Design review: a two-helix minibinder against a Halobellus GNAT-family acetyltransferase

A leucine with an aspartate on either side is the most distinctive feature of this site: a greasy side chain held between two negative charges. It belongs to a GNAT-family acetyltransferase from Halobellus, one of a large family of enzymes that move an acetyl group from acetyl-CoA to an acceptor. The binder is a minibinder of 94 residues. Structures and changes in binding alike were computed, not measured, so whether any of these designs binds is unknown.

Target sequence: MADPDDSEALEADSQSAEGGVQSTERGPKSAGAGSEKSGDREVSIDSPDLDAVDALVDLWVALASDQRAHDSHVLPDENRAVVRDTLARHAVTGGIRVARRDGDIVGFVTFGIERGAYEQDETRGVVRNVYVDPTARGDGVGTALMDAAESSLRAAGATVLSLEAMAANRRAREFYRERGYEPHRVQFEKPADGGAVTASDPPAENDTHSKED

Starting binder sequence: GPTAEALRLVKIALREKDAEFILGAGKALIKYLPDPDETDEEKKKKQEALEEAVKGKTADEILEALKKAAAEAGGEFDPDSDEDIIYAVQYLAQ

Structure prediction before any mutation:
């Protein structure tokens, strides 16, 4: 039986917003990582309750907005209601972790075991969304969120871990490669030709730039 | 509010026939139901009892258990009724 969250292959736009996006945690790693005050600056990871869902929707909209710069088709604000339901489901099923600093949520990760209709030789644990607020980037938050998600998925029986990143998001792809992820499935798309021309003629809009030389 | 959200989630989970979702939404309902005489530890015990009551059951079996709970009060279980859901979930959580 397919989990609605795990049918992302049929809803690519939700998959893009649900796909992993990670601000760099490695690039701007500061030299003072070990000298911060423990209680006031430390990031804690926990499982949020339903009362956190409204704040998480705001972070998801920020994530979806960032993904627009990487060619995502998913509209941010227009999906608030759908996303609220999705995040609430994660909160009650244990498929979300948040990072807190000074009581404020500064990042989150959603994840779950893939439950598809097909028999498979592995149990796939899927990381769906990873987001770190810009003010908290470079402080190990994304690493902490990923560690928590991956640990939870392993404890739930995952034998492979899986995620998606926008092809144009080089920083996220480098972050995941450094964590040991390799490309597994690649999604291709192309314009649908505008609908007005036959397959033997290039669409006027598609050929305008390539033919004007 | 959280209580209304938990009730909505139970309804969705029953409609989807997703046993893990039903359990998670039911535990959230127990957490957020207002009861000034109930401690957090008593709510946690109810959550554990609910989990034990539905452990290993399919969604259809959980729905049957909810129907039986409503029948103990002399009624029929309406999966779209807030009152029926609250009563039946709390009955299973005893």
């Amino acid at each position: 039986m397919a989990d609605p969250d795990d049918s992302e292959a049929l809803e690519a736009d939700s998959q893009s917003a649900e796909g992993g996006v990670q601000s760099t945690e490695r690039g701007p790693k500061s030299a003072g990582a070990g000298s911060e005050k423990s209680g006031d600056r430390e990031v804690s990871i926990d499982s949020p309750d339903l009362d956190a869902v409204d704040a998480l929707v705001d972070l998801w909209v920020a994530l979806a907005s960032d993904q627009r710069a990487h060619d995502s088709h998913v509209l941010p604000d227009e999906n608030r209601a759908v996303v609220r339901d999705t995040l609430a489901r994660h909160a009650v099923t244990g498929g979300i972790r948040v990072a807190r600093r000074d009581g404020d949520i500064v990042g989150f990760v959603t994840f779950g075991i893939e439950r598809g209709a097909y028999e498979q030789d592995e149990t796939r644990g899927v990381v769906r969304n990873v987001y770190v607020d810009p003010t908290a980037r470079g402080d190990g938050v994304g690493t902490a969120l990923m560690d928590a998600a991956e640990s939870s998925l392993r404890a739930a029986g995952a034998t492979v871990l899986s995620l998606e990143a926008m092809a144009a998001n080089r920083r996220a792809r480098e972050f995941y490669r450094e964590r040991g992820y390799e490309p597994h499935r690649v999604q291709f798309e192309k314009p649908a030709d505008g609908g007005a021309v036959t397959a033997s003629d290039p669409p006027a809009e598609n050929d305008t730039h390539s033919k004007e030389d | 509010g959280p209580t209304a959200e938990a009730l909505r989630l139970v309804k969705i989970a029953l409609r989807e026939k997703d046993a893990e979702f039903i359990l998670g939404a039911g535990k959230a309902l127990i957490k957020y139901l207002p009861d000034p005489d109930e401690t957090d530890e008593e709510k946690k015990k109810k959550q554990e009892a609910l989990e034990e009551a539905v452990k290993g059951k399919t969604a259809d079996e959980i729905l049957e258990a909810l129907k039986k709970a409503a029948a103990e009060a002399g009624g029929e279980f309406d999966p779209d009724s807030d009152e029926d859901i609250i009563y039946a979930v709390q009955y299973l959580a005893q």

The leucine is the target's Leu50, between Asp49 and Asp51. Beside it, a target helix offers Ala88 and Val92 as further nonpolar surface, with Arg84, Asp85, Arg89 and Thr93 around them. Arg115 lies in a loop. The starting binder met this surface with its first two helices. On helix 1, Leu9 sat against Leu50, Ala88 and Val92, while Glu5 paired with Arg84 and Glu16 with Arg89. On helix 2, Phe21 covered Arg89, Val92 and Thr93, Glu20 paired with Arg115, Lys31 paired with Asp49, and Tyr32 rested on Leu50. Each step below made one substitution in the parent sequence, meaning the best design up to that point.

Step 1 was p.Lys31Arg, on helix 2, and computed binding stayed about level, so the parent sequence was kept. Lys31 had formed a salt bridge with the target's Asp49. Arg31 formed the same bridge and also lay against that aspartate. The likely reason for the tie is that both side chains carry the positive charge that Asp49 calls for.

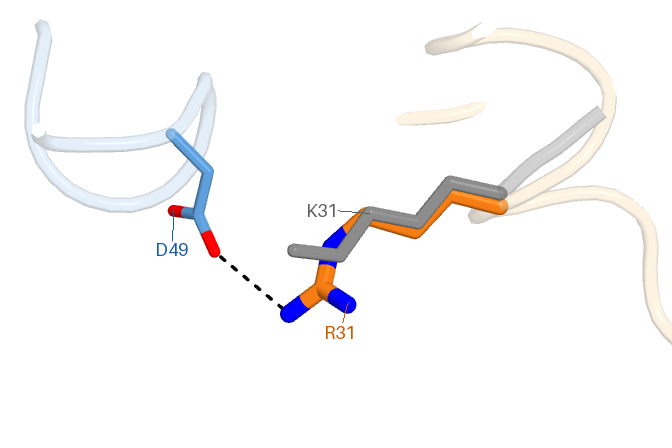
Close-up of p.Lys31Arg beside the target's Asp49, with the old side chain in gray, the new one in orange and the target in blue. Each close-up shows one of several predicted models, with close polar atoms joined by dashes; the text goes by what most predictions agree on, which may be fewer bonds.

Step 2, p.Ala28Ser, also on helix 2, left computed binding essentially where it was, and the parent sequence stood. Ala28 had only grazed the target's Leu50 and Val92, and Ser28 did the same. Serine is nearly as small as alanine, which probably explains why one small hydroxyl made so little difference.

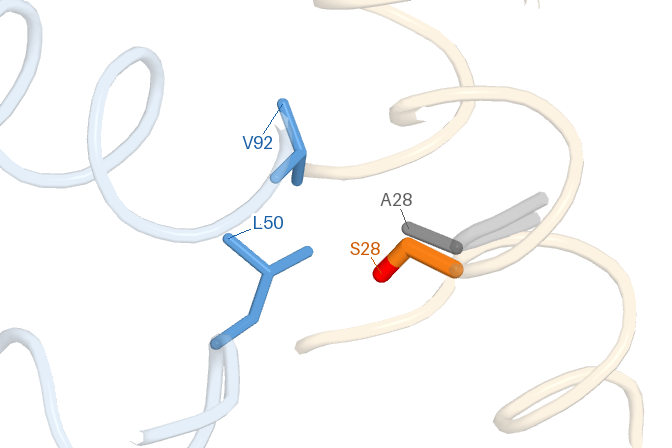
Close-up of p.Ala28Ser near the target's Leu50 and Val92.

Step 3 tried p.Glu16Tyr near the end of helix 1; computed binding neither rose nor fell appreciably, and the parent sequence was unchanged. Glu16 had paired with the target's Arg89, and Tyr16 made no lasting contact with the target at all. Glu5 also lost its contact with Leu50, and Leu9 its contact with Val92. Since these losses cost nothing overall, the Arg89 salt bridge was perhaps worth little in the prediction.

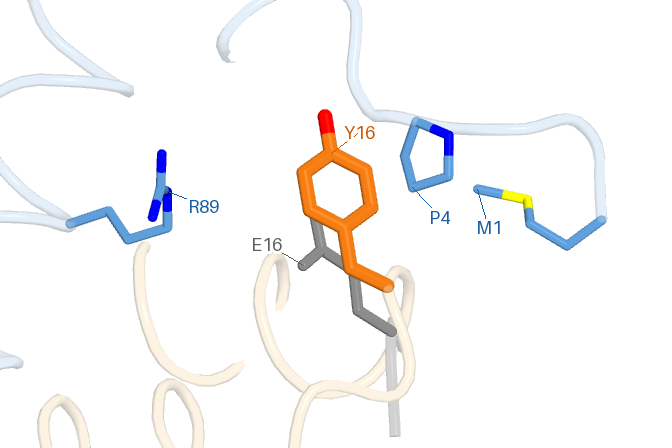
Close-up of p.Glu16Tyr, with the target's Met1, Pro4 and Arg89 drawn.

In step 4 the substitution was p.Phe21Gln, on helix 2, and computed binding went down, so the parent sequence remained. Phe21 had covered the target's Arg89, Val92 and Thr93. Gln21 kept Arg89 and Thr93 and gained a hydrogen bond to the backbone of Arg89, but it lost Val92; nearby, Glu20 came to rest on Thr93. A polar side chain was probably a poor replacement for an aromatic ring next to a valine.

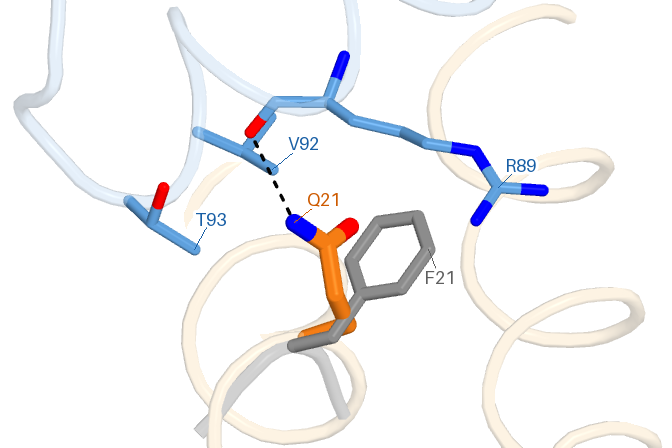
Close-up of p.Phe21Gln facing the target's Arg89, Val92 and Thr93.

Step 5 returned to the same residue with p.Phe21Glu, and again computed binding dropped; the parent sequence was retained. Glu21 formed a salt bridge with the target's Arg89 and still touched Thr93, yet contact with Val92 was missing once more. The new charge pairing apparently did not make up for the lost aromatic surface, which agrees with the glutamine result.

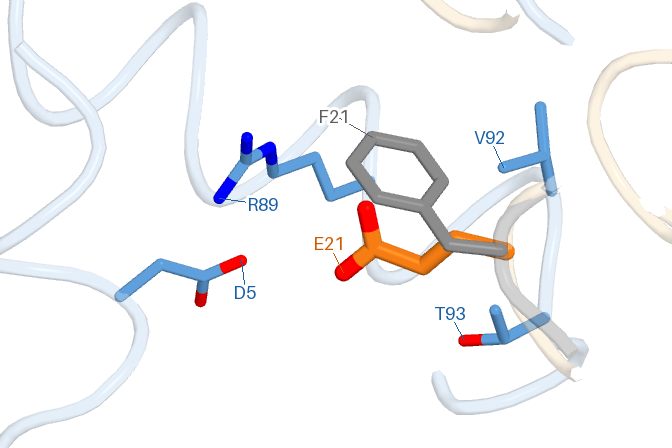
Close-up of p.Phe21Glu, with the target's Asp5, Arg89, Val92 and Thr93 drawn.

Step 6, p.Ala28Trp, lowered computed binding, and the parent sequence carried on as before. Here the small Ala28, which had only brushed Leu50 and Val92, became a large Trp28 pressed against the target's Asp49, Leu50 and Val92. Glu20 gained contact with Thr93, and Glu5 was no longer close to the like-charged Asp85, but Leu9 lost its hold on Val92. The indole was probably too bulky for this spot, adding contacts of its own at the expense of a neighbor's.

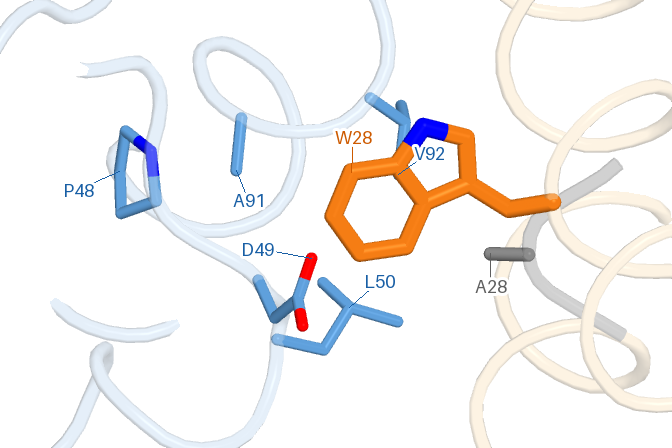
Close-up of p.Ala28Trp, with the target's Pro48, Asp49, Leu50, Ala91 and Val92 drawn.

For step 7, p.Tyr32Arg on helix 2, computed binding came out about even, and the parent sequence was not replaced. Tyr32 had rested on the target's Leu50. Arg32 kept that contact and added salt bridges with both Asp49 and Asp51, while Glu5 moved out of the neighborhood of Asp85. Arginine's positive charge suits the two aspartates, but the contacts do not show why the extra pairing earned no gain.

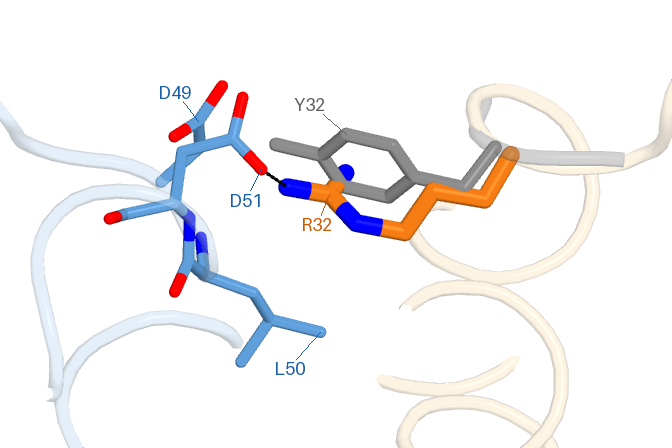
Close-up of p.Tyr32Arg among the target's Asp49, Leu50 and Asp51.

Step 8 shortened an acid on helix 2 with p.Glu20Asp; computed binding held steady and the parent sequence stayed in place. Glu20 had paired with the target's Arg115, and Asp20 did too. Keeping the negative charge was probably what mattered, with the loss of one carbon tolerated.

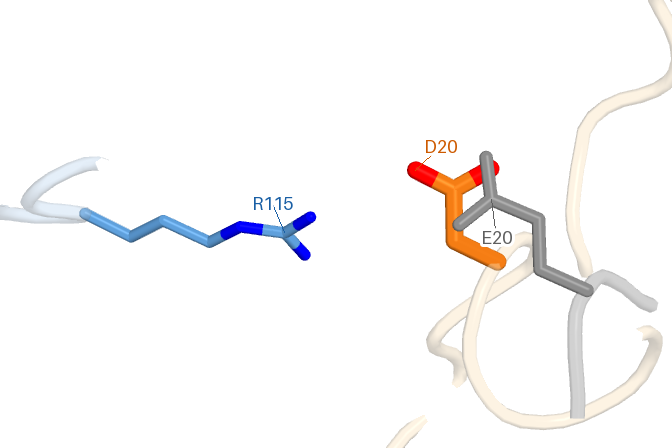
Close-up of p.Glu20Asp opposite the target's Arg115.

Step 9 went back to helix 1 with p.Glu16Pro, and computed binding fell sharply; the parent sequence was kept. The prediction no longer placed the binder reliably on the target, so there are no new contacts to compare with the old Arg89 salt bridge. Proline disrupts helices, and that is a more likely cause than the lost charge, since tyrosine gave up the same bridge without penalty.

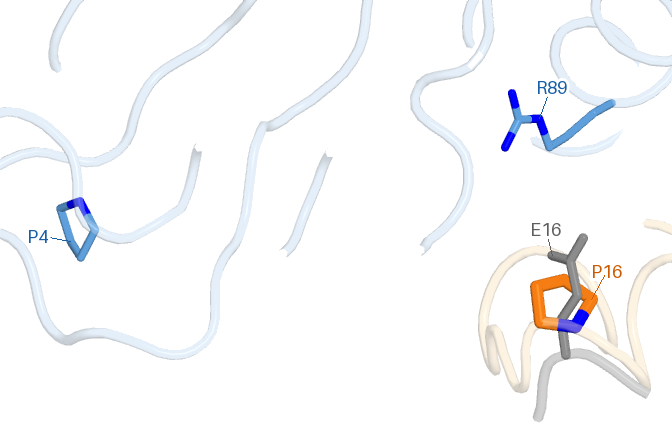
Close-up of p.Glu16Pro, with the target's Pro4 and Arg89 drawn.

Step 10 placed alanine at the same position, p.Glu16Ala, and computed binding went up, so this design became the new parent sequence. Ala16 made no steady contact with the target, and the salt bridge with Arg89 was gone. Glu5 lost contact with Leu50 but also left the vicinity of Asp85, Leu9 lost Val92, and Glu20 gained Thr93. The contacts do not account for the gain. One possibility is that alanine, small and well suited to helices, eased the fit of helix 1.

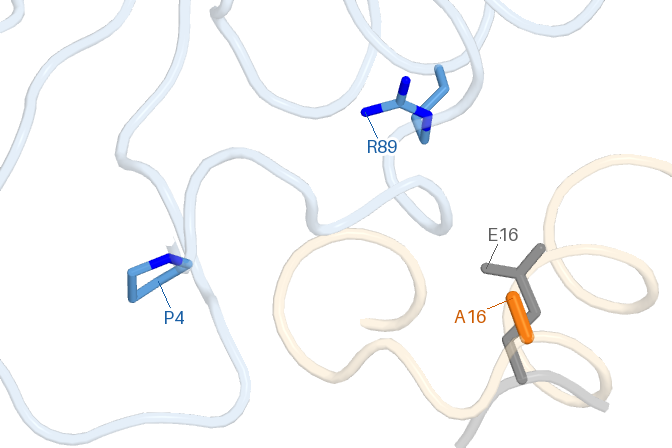
Close-up of p.Glu16Ala, with the target's Pro4 and Arg89 drawn.

Step 11, made in the Ala16 parent sequence, was p.Asp18Glu in the loop between the two helices, and computed binding decreased; the parent sequence was left as it was. Asp18 had only skimmed the target's Arg89, whereas Glu18 formed a salt bridge with it. Meanwhile Glu20 lost its contact with Thr93. The longer acid may have disturbed the start of helix 2, but the contacts alone do not settle the matter.

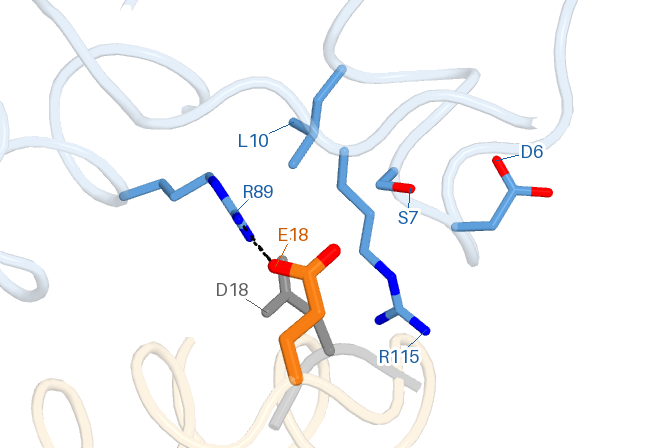
Close-up of p.Asp18Glu, with the target's Asp6, Ser7, Leu10, Arg89 and Arg115 drawn.

With step 12, p.Tyr32Gln, computed binding slipped below that of the parent sequence, which was therefore retained. In this parent, Tyr32 touched the target's Asp49 and Leu50 only lightly, and Gln32 made no steady contact with the target. Glutamine has neither tyrosine's aromatic ring nor the positive charge of the arginine tried earlier, so it probably had little to offer a leucine flanked by aspartates.

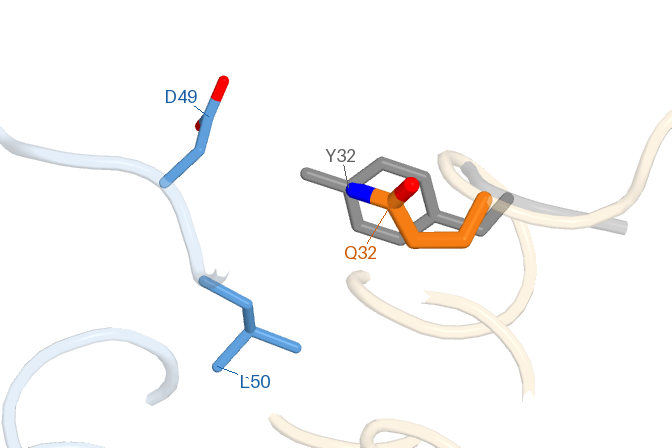
Close-up of p.Tyr32Gln near the target's Asp49 and Leu50.

Step 13 was p.Glu20Gln; computed binding declined, and the parent sequence stayed. Glu20 had been resting on the target's Thr93, which Gln20 scarcely reached. Elsewhere Asp18 gained a salt bridge with Arg89, and Tyr32 a hydrogen bond to the backbone of Leu50, without rescuing the result. Losing the negative charge near Arg115 is a plausible cause, because aspartate, which kept it, had held level in the earlier parent.

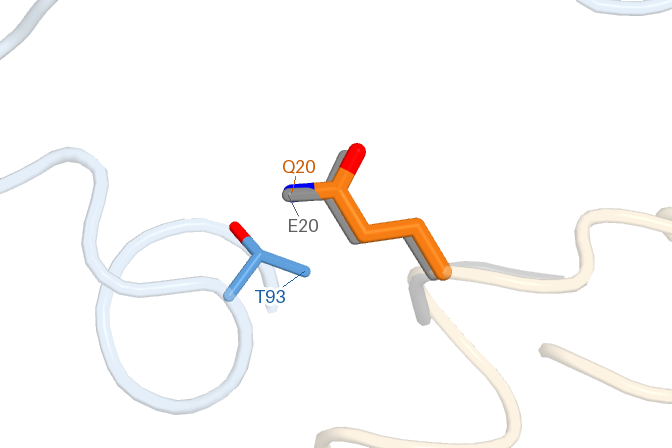
Close-up of p.Glu20Gln beside the target's Thr93.

Step 14 introduced p.Ala25Glu on helix 2, and computed binding fell a long way; the parent sequence was unaffected. Ala25 had sat lightly by the target's Val92. With Glu25 the binder had no dependable predicted placement, so its contacts cannot be read. A larger, charged side chain was probably unwelcome where a small one had faced nonpolar surface.

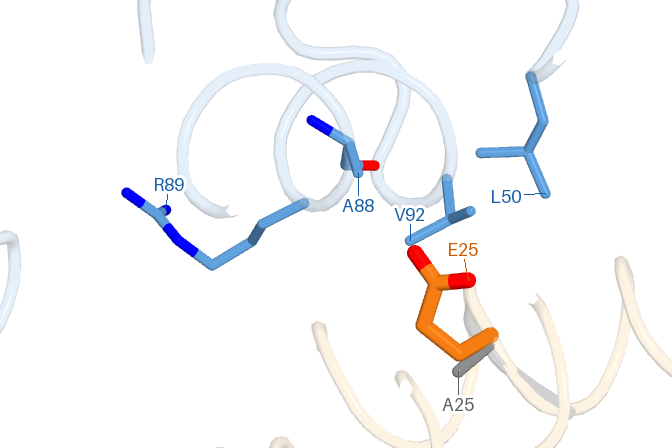
Close-up of p.Ala25Glu laid onto the earlier design's pose, with the target's Leu50, Ala88, Arg89 and Val92 drawn.

Step 15, one residue earlier, was p.Gly24Asp, and here too computed binding dropped steeply, leaving the parent sequence in force. Gly24 had just met the target's Val92; Asp24 pressed on Val92 and Thr93. Glu5 gained contacts with Leu50 and Ala88 but came close to Asp85 again, while Glu20 and Phe21 both lost Thr93. The likely problem was a charged, bulkier group wedged in where glycine had left room.

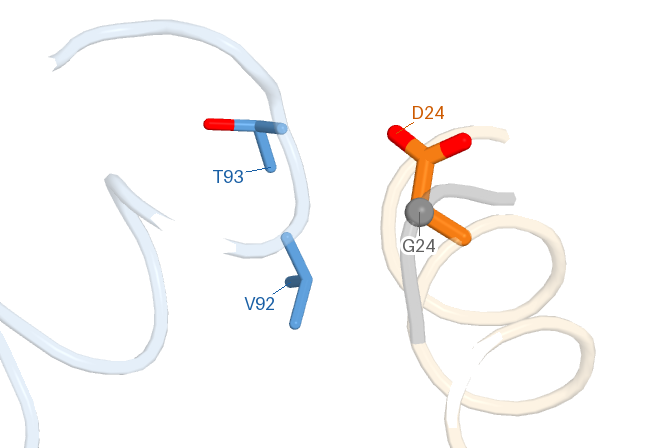
Close-up of p.Gly24Asp against the target's Val92 and Thr93.

Step 16 turned to helix 1 with p.Glu5Leu, and computed binding rose; this design was carried forward as the parent sequence. Glu5 had formed a salt bridge with the target's Arg84. Leu5 gave that up and settled against Leu50, Val53, Arg84 and Ala88. Around it, Pro2 reached Asp51, Leu9 regained Val92, and Arg8 moved from the like-charged Arg84 to contact Asp85. A nonpolar side chain probably matched this largely nonpolar patch better than an acid did.

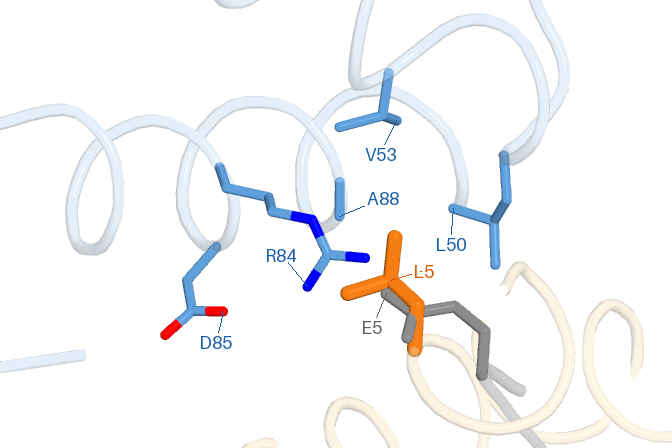
Close-up of p.Glu5Leu among the target's Leu50, Val53, Arg84, Asp85 and Ala88.

Step 17, in the parent sequence now carrying Ala16 and Leu5, was p.Leu9Lys, and computed binding plunged; the parent sequence was kept. Leu9 had been in contact with the target's Leu50, Ala88 and Val92. Once it was Lys9, the model could not settle on a position for the binder. Putting a positive charge into the middle of a nonpolar contact is the probable reason.

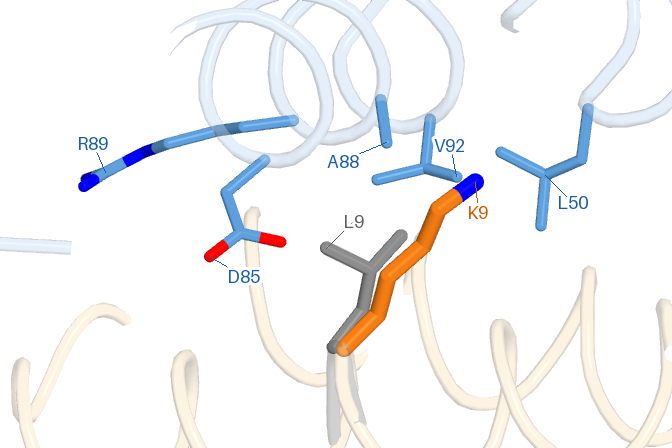
Close-up of p.Leu9Lys laid onto the earlier design's pose, with the target's Leu50, Asp85, Ala88, Arg89 and Val92 drawn.

Step 18 was p.Gly1Ser at the very start of the chain, and computed binding did not shift noticeably, so the parent sequence stood. Gly1 had come only marginally near the target's Arg84, and Ser1 was no closer. A small change at the edge of the interface probably had little to act on.

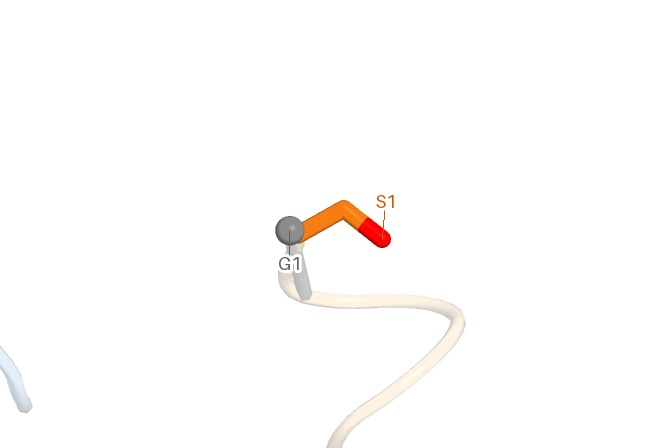
Close-up of p.Gly1Ser, with no target residue near enough to be drawn.

The best design overall was therefore the starting binder with p.Glu16Ala and p.Glu5Leu, and its computed binding was far above that of the start.

Final binder sequence: GPTALALRLVKIALRAKDAEFILGAGKALIKYLPDPDETDEEKKKKQEALEEAVKGKTADEILEALKKAAAEAGGEFDPDSDEDIIYAVQYLAQ

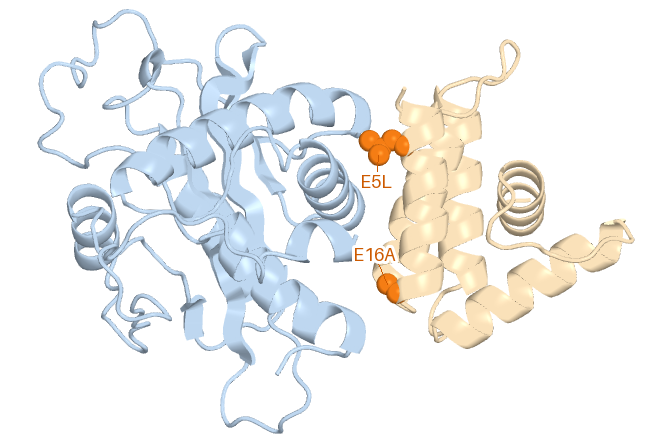
The whole final complex, with the target in pale blue, the binder in pale orange and the side chains that differ from the start, Leu5 and Ala16, as orange spheres.

In the final model, Leu5 and Leu9 covered the nonpolar patch around Leu50, Ala88 and Val92, and Phe21 closed over Val92, Thr93 and Arg89. Charge pairs ringed this core: Arg8 with Asp85, Asp18 with Arg89, Glu20 with Arg115 and Lys31 with Asp49. Tyr32 lay on Leu50 and hydrogen-bonded to Asp51.

What the predictions favored for this target was a greasy center with matched charges around it. Positions 5 and 9 called for nonpolar side chains: leucine beat glutamate at 5, and lysine at 9 was very costly. Position 21 favored phenylalanine, since neither glutamine nor glutamate replaced it, even with new polar contacts to Arg89. Positions 24, 25 and 28 lay close to the target and favored small residues. Serine was tolerated at 28, but tryptophan there, glutamate at 25 and aspartate at 24 all lowered the prediction.

Around the rim, charge mattered more than exact shape in places. Position 31 accepted lysine or arginine opposite Asp49, and position 20 accepted glutamate or aspartate near Arg115 but not glutamine. Position 32 did equally well with tyrosine or arginine beside Leu50 and its aspartates, and worse with glutamine, though that comparison spans two parents. At position 18 aspartate was preferred to glutamate, for reasons the contacts leave open. Position 16 did not need its salt bridge: alanine was best, tyrosine matched glutamate, and proline should be avoided. Above all, the predictions warned against adding charge or bulk where the helices sit close to Val92, and against counting a new salt bridge as a gain in itself.